The target, D,D-heptose 1,7-bisphosphate phosphatase from Bacteroidota: MLKYNEDWTLFLDRDGVINKRLPGRYVGDIEEFEFLFNVPNAIAKFSQIFGQIIVITNQQGVGKKLMTEEQLGAVHQHMYEKVEMAGGQIDAVYFCPDLKTDANPCRKPSPIMGLWAQRDFPKINFKKSIMVGDSLSDILFGKALKMETVLVETNREEMKAVLEMEKNERNFQVDRKVSGLWELAELIENEF

The starting binder, a nanobody: EVQLVESGGGLVKPGGSLRLSCAASGFAVSKNLMAWFRQAPGKEREFVSAIVSDGDTHYADSVKGRFTISRDNAKNSLYLQMNSLRAEDTAVYYCAAILAIRRAKYVSYWGQGTLVTVSS

The site centered on a helical stretch of the target, where hydrophobic Ile112, Leu115 and Trp116 lay beside charged Arg119 and Asp120. The nanobody met this surface with its three CDR loops, while its framework also covered a neighboring target loop around Pro105. Residues are numbered sequentially along each chain, without an antibody numbering scheme.

All structures and outcomes here were computed by a predictive model, and none was measured in an experiment. Each variant was compared with the parent sequence, meaning the best design up to that point.

A50K, in CDR2, was predicted to bind worse. The binder's Ala50 had only grazed target Leu115, and with lysine the model found no reliable placement for the nanobody. A long, charged side chain was probably hard to accommodate beside that hydrophobic residue.

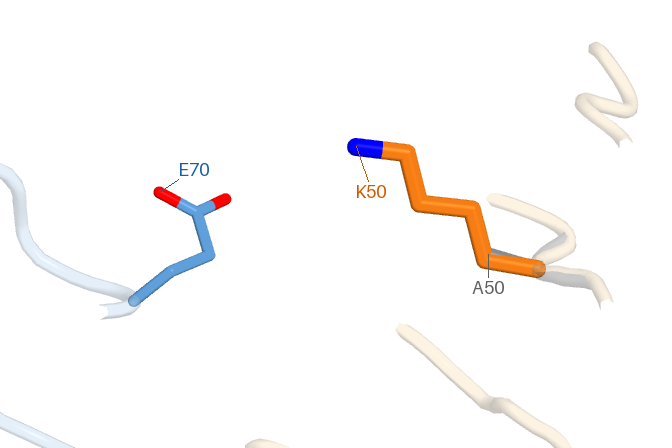
A50K near target Glu70, with the old binder laid onto the new pose, the old side chain in gray, the new one in orange and the target's residues in blue. The close-ups each come from a single predicted structure, whose polar contacts are dashed; the text counts only contacts that most of the models share.

R103N, in CDR3, was predicted to destabilize the complex. Arg103 had rested against target Asp120 and Phe121, whereas the variant's position on the target was uncertain. Asparagine may have lacked the reach and positive charge that suited an acidic neighbor.

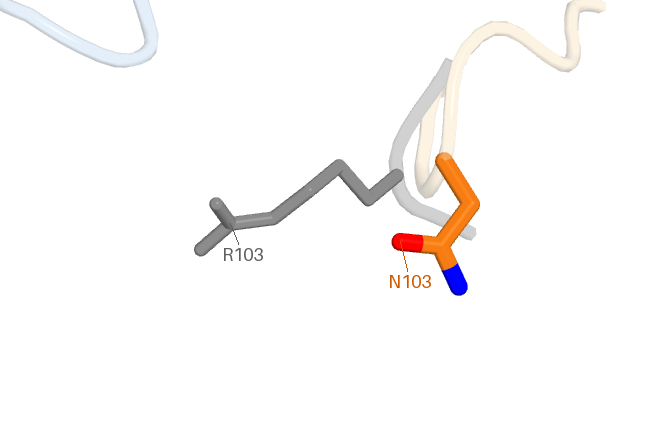
R103N, with the old binder superimposed on the new pose and no target residue near enough to draw.

The CDR3 mutation A104P left the nanobody less likely to bind, by the model. Ala104 had touched target Tyr94 and made a backbone hydrogen bond to target Asp120. No dependable structure emerged for the variant, but proline lacks an amide hydrogen and restricts the backbone, either of which could have disrupted that bond.

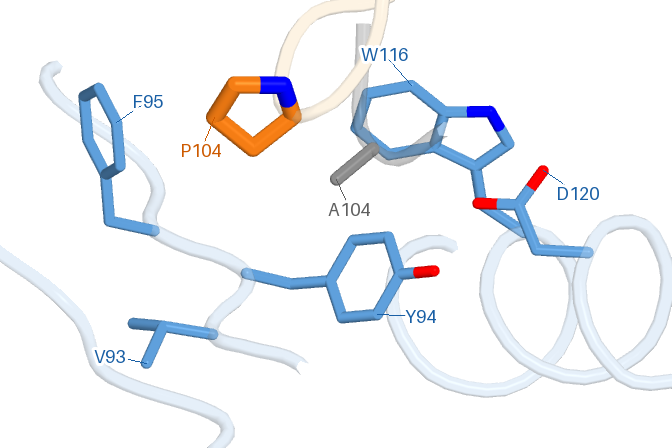
A104P with target Val93, Tyr94, Phe95, Trp116 and Asp120.

With S108N, further along CDR3, predicted binding was worse. Ser108 had made only glancing contact with target Asn104, and the variant could not be placed with confidence. So slight a contact did not explain the loss.

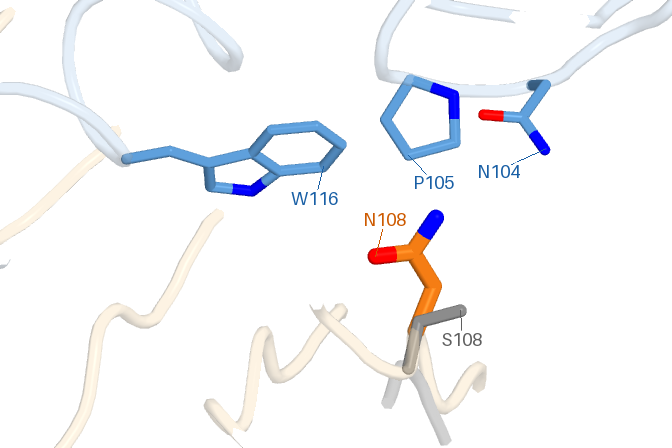
S108N with target Asn104, Pro105 and Trp116.

Y106E, also in CDR3, was predicted to destabilize the complex. Tyr106 had lain against target Trp116, and the glutamate variant had no well-defined binding mode. Trading an aromatic ring for a carboxylate probably removed useful packing and brought negative charge near target Asp120.

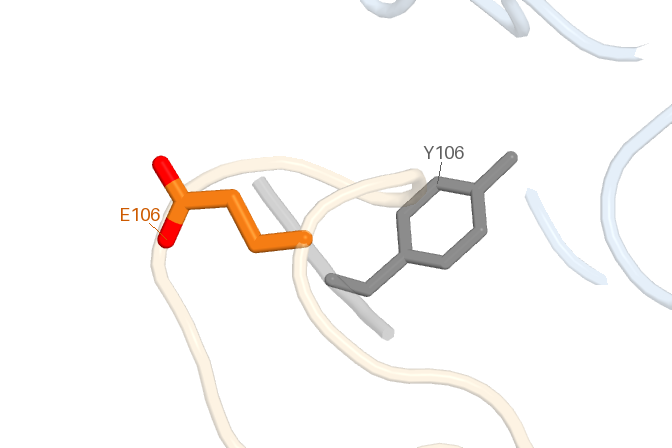
Y106E, with the old binder overlaid on the new pose and no target residue within drawing distance.

L33I, in CDR1, was predicted to bind far better. Leu33 had contacted target Leu115, while Ile33 reached both Leu115 and Trp116, although the binder's Phe47 lost contact with target Ile112. Leucine and isoleucine are the same size, but isoleucine branches closer to the backbone, so the gain probably came from a better match of shape. This variant became the parent sequence.

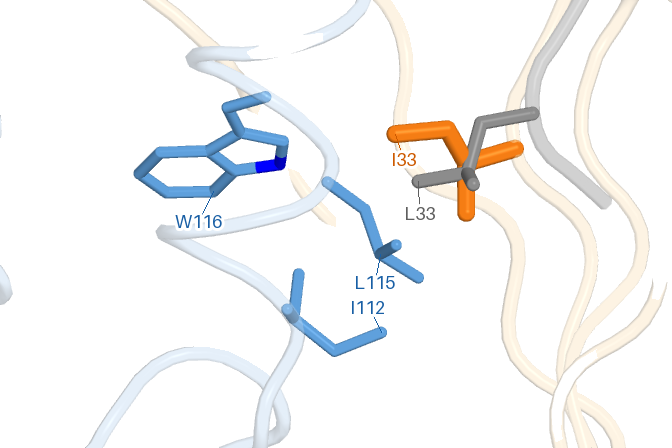
L33I with target Ile112, Leu115 and Trp116.

A104P, repeated on the new parent sequence, was predicted to bind far worse. Ala104 had still held its contact with target Tyr94 and its backbone bond to target Asp120, and proline again left the arrangement of the complex unresolved. The change in CDR1 apparently could not compensate for disturbing this part of CDR3.

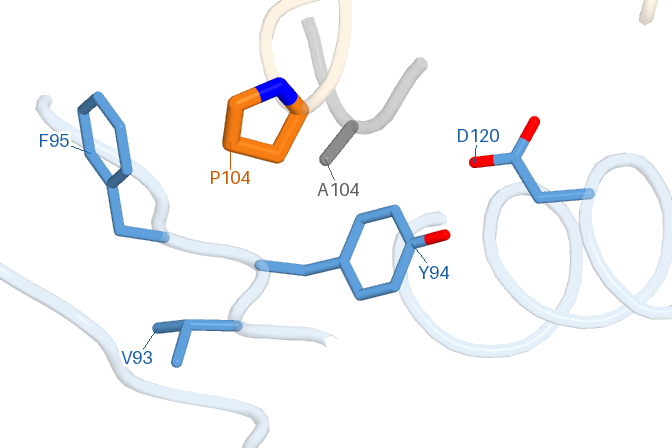
A104P with target Val93, Tyr94, Phe95 and Asp120.

I98K, near the start of CDR3, made binding far less likely, by the model. Ile98 had sat against target Ile112 and Trp116, and the lysine variant gave no trustworthy pose. Enclosing a long, charged side chain between nonpolar groups costs it its surrounding water, which may account for the result.

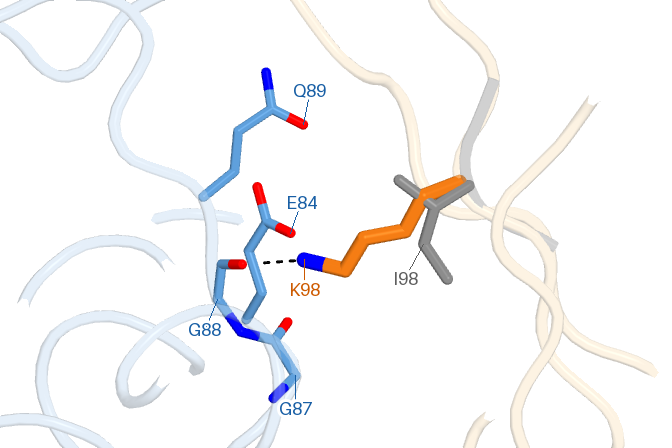
I98K with target Glu84, Gly87, Gly88 and Gln89, the old binder laid onto the new pose.

V52T, in CDR2, left predicted binding about the same. Val52 had packed against target Leu115, which threonine only brushed. The position seemed to tolerate a more polar side chain of similar shape, but the parent sequence kept valine.

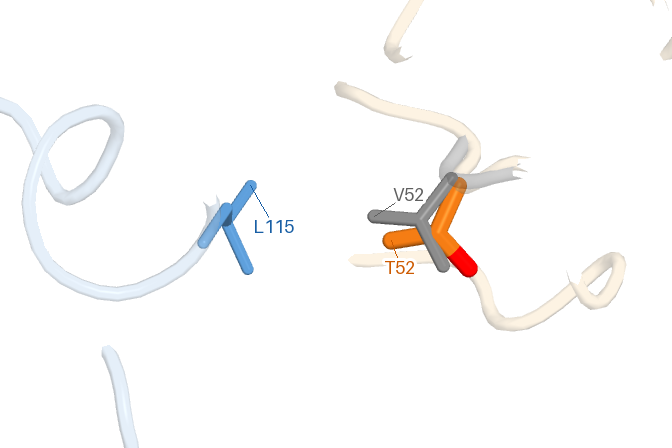
V52T beside target Leu115.

The CDR3 variant A100D was predicted to bind worse. Ala100 had lightly touched target Arg119, yet aspartate formed no salt bridge with it and merely skimmed target Trp116. Elsewhere, the binder's Ala104 lost its contacts with target Tyr94 and Asp120, and its Tyr106 lost a hydrogen bond to the backbone of target Trp116. The added charge may have shifted the loop, a reminder that nearby opposite charges do not necessarily pair.

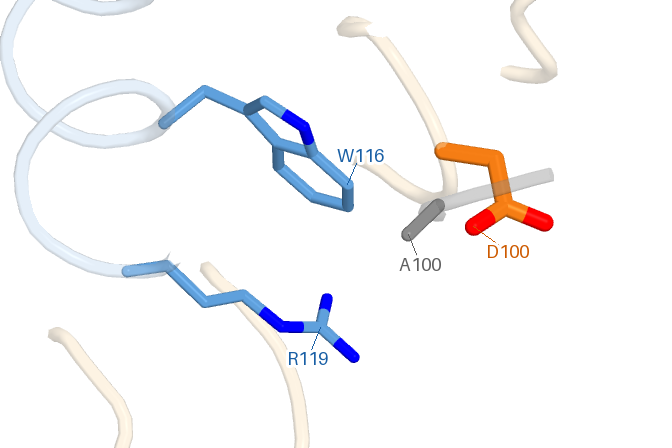
A100D with target Trp116 and Arg119.

I33F, in CDR1, was predicted to destabilize the complex greatly. Ile33 had fitted against target Leu115 and Trp116, but with phenylalanine the model could not settle on a binding mode. The ring was probably too bulky. Leucine, isoleucine and phenylalanine are all hydrophobic, so their different outcomes suggested that shape governed this position.

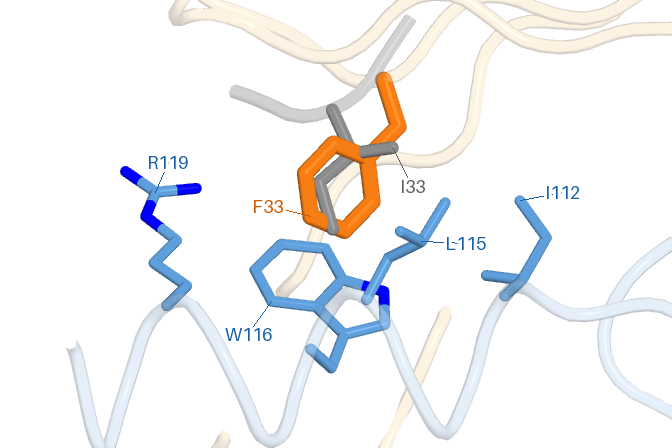
I33F with target Ile112, Leu115, Trp116 and Arg119.

Y106M was less likely to bind, according to the model. In the parent sequence, Tyr106 lay against target Trp116 and hydrogen bonded to both its backbone and target Asp120. Methionine kept contact with Trp116 and reached target Cys106 and Ile112, but made neither bond. The binder's Ala104 also lost its hold on target Tyr94 and Asp120, and its Asp61 lost a salt bridge to target Lys146. New nonpolar contacts apparently could not replace this polar network.

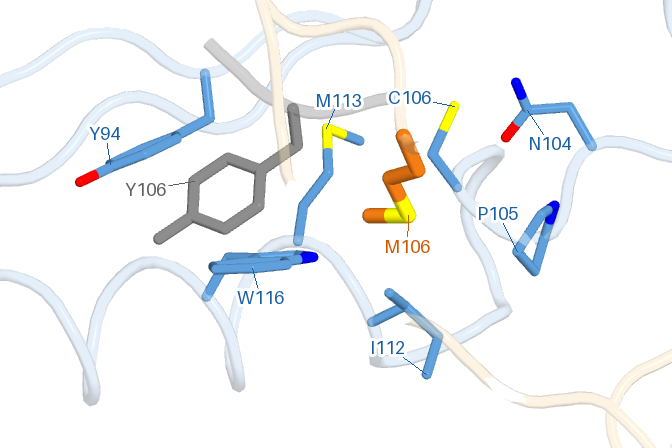
Y106M among target residues including Tyr94, Cys106, Ile112 and Trp116.

A100P was predicted to stabilize the complex. Where Ala100 had scarcely reached target Arg119, proline pressed against it. The binder's Tyr106 also gained packing with target Asp120, although the salt bridge from binder Asp61 to target Lys146 was lost. Unlike aspartate, proline added nonpolar surface, and it may have held CDR3 in a favorable shape. The mutation joined L33I in the parent sequence.

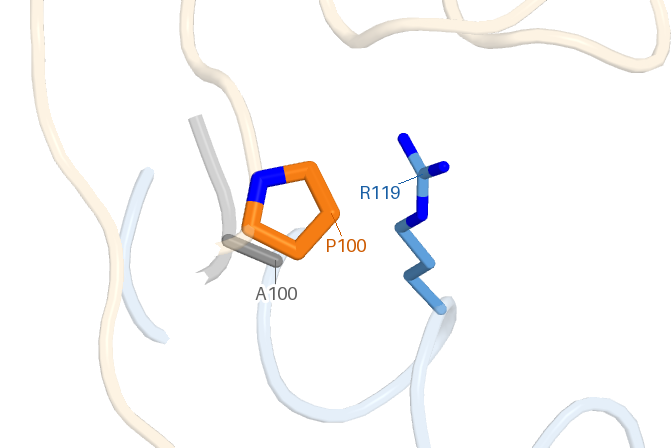
A100P beside target Arg119.

I98S was predicted to bind better. Ile98 had contacted target Ile112 and Trp116; serine gave up Ile112 but stayed against Trp116 and formed a hydrogen bond with it. Taken with I98K, this suggested that the position accepted polarity when the group was small, neutral and supplied with a partner. Ser98 was carried forward.

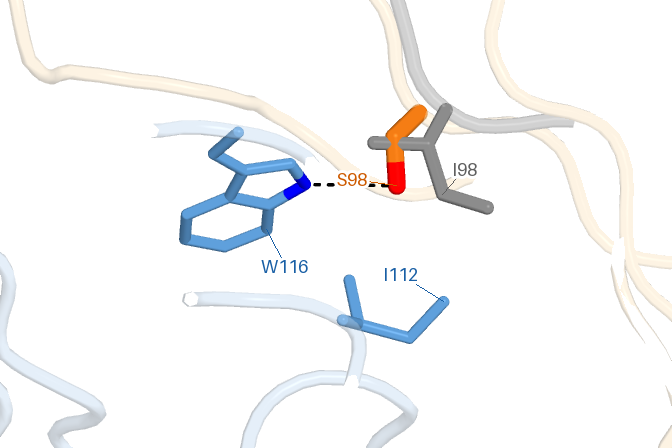
I98S with target Ile112 and Trp116.

N32D, in CDR1, made no clear difference to predicted binding. Asn32 had been in marginal contact with target Arg119, and aspartate formed a salt bridge with it, while the binder's Trp110 gained a hydrogen bond to the backbone of target Ala103. The cost of taking water away from the paired charges may have offset their attraction. The parent sequence retained asparagine.

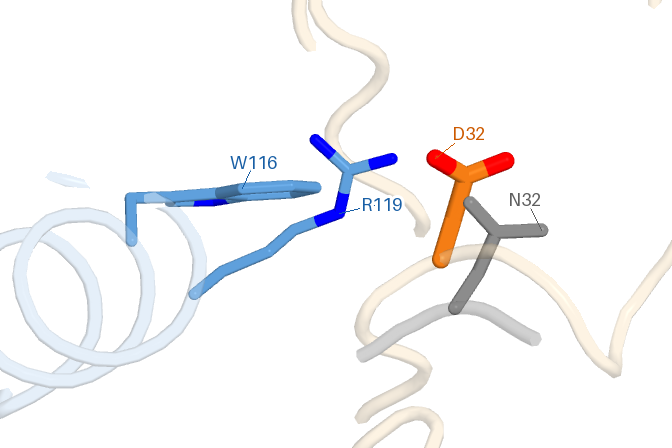
N32D with target Trp116 and Arg119.

Y106R was far less likely to bind, by the model. Tyr106 had nestled against target Trp116, Arg119 and Asp120 with its hydrogen bonds intact, whereas the arginine variant could not be reliably positioned. Arginine might have paired with Asp120, but it lacked the ring and may have been repelled by Arg119. As with glutamate and methionine, the likely deficit was tyrosine's combination of aromatic packing and hydrogen bonding.

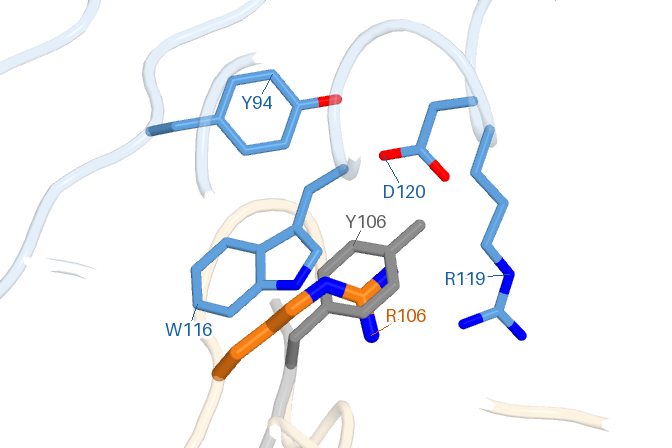
Y106R with target Tyr94, Trp116, Arg119 and Asp120.

The best design overall carried L33I, I98S and A100P. It was predicted to bind far better than the starting nanobody, and its interface was modelled with confidence.

Its sequence: EVQLVESGGGLVKPGGSLRLSCAASGFAVSKNIMAWFRQAPGKEREFVSAIVSDGDTHYADSVKGRFTISRDNAKNSLYLQMNSLRAEDTAVYYCAASLPIRRAKYVSYWGQGTLVTVSS

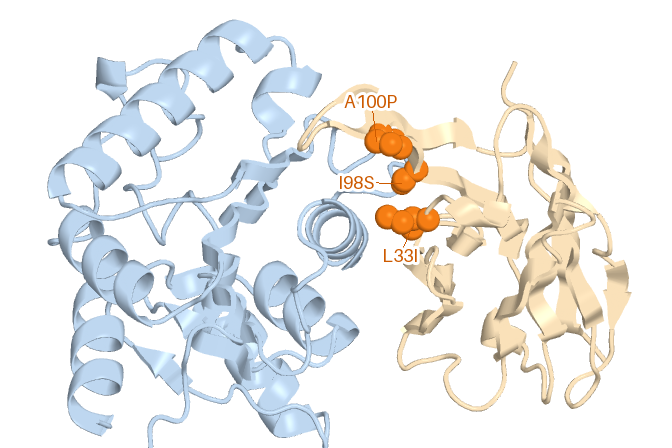
The whole final complex, with the target in pale blue, the binder in pale orange and the side chains that differ from the start as orange spheres.

The predictions favored a binder fitted closely around target Leu115, Trp116, Arg119 and Asp120. On the binder, that meant branched, aliphatic isoleucine at 33, a small neutral hydrogen-bonding side chain at 98, proline at 100 and tyrosine at 106, with the backbone of Ala104 free to bond to target Asp120. Around this core, the binder's Phe37, Phe47 and Trp110 covered the target region near Pro105 and Pro111, His58 met target Leu115 and Phe126, and Lys105 paired with target Glu69, although none of these positions was varied.

The predictions disfavored lysine at binder positions 50 and 98, aspartate at 100, phenylalanine at 33, proline at 104, asparagine at 103 and 108, and every replacement tried for Tyr106. No newly introduced charge improved predicted binding, even when it formed a salt bridge. The model preferred compact, uncharged side chains that matched the shape and hydrogen-bonding groups of the target helix.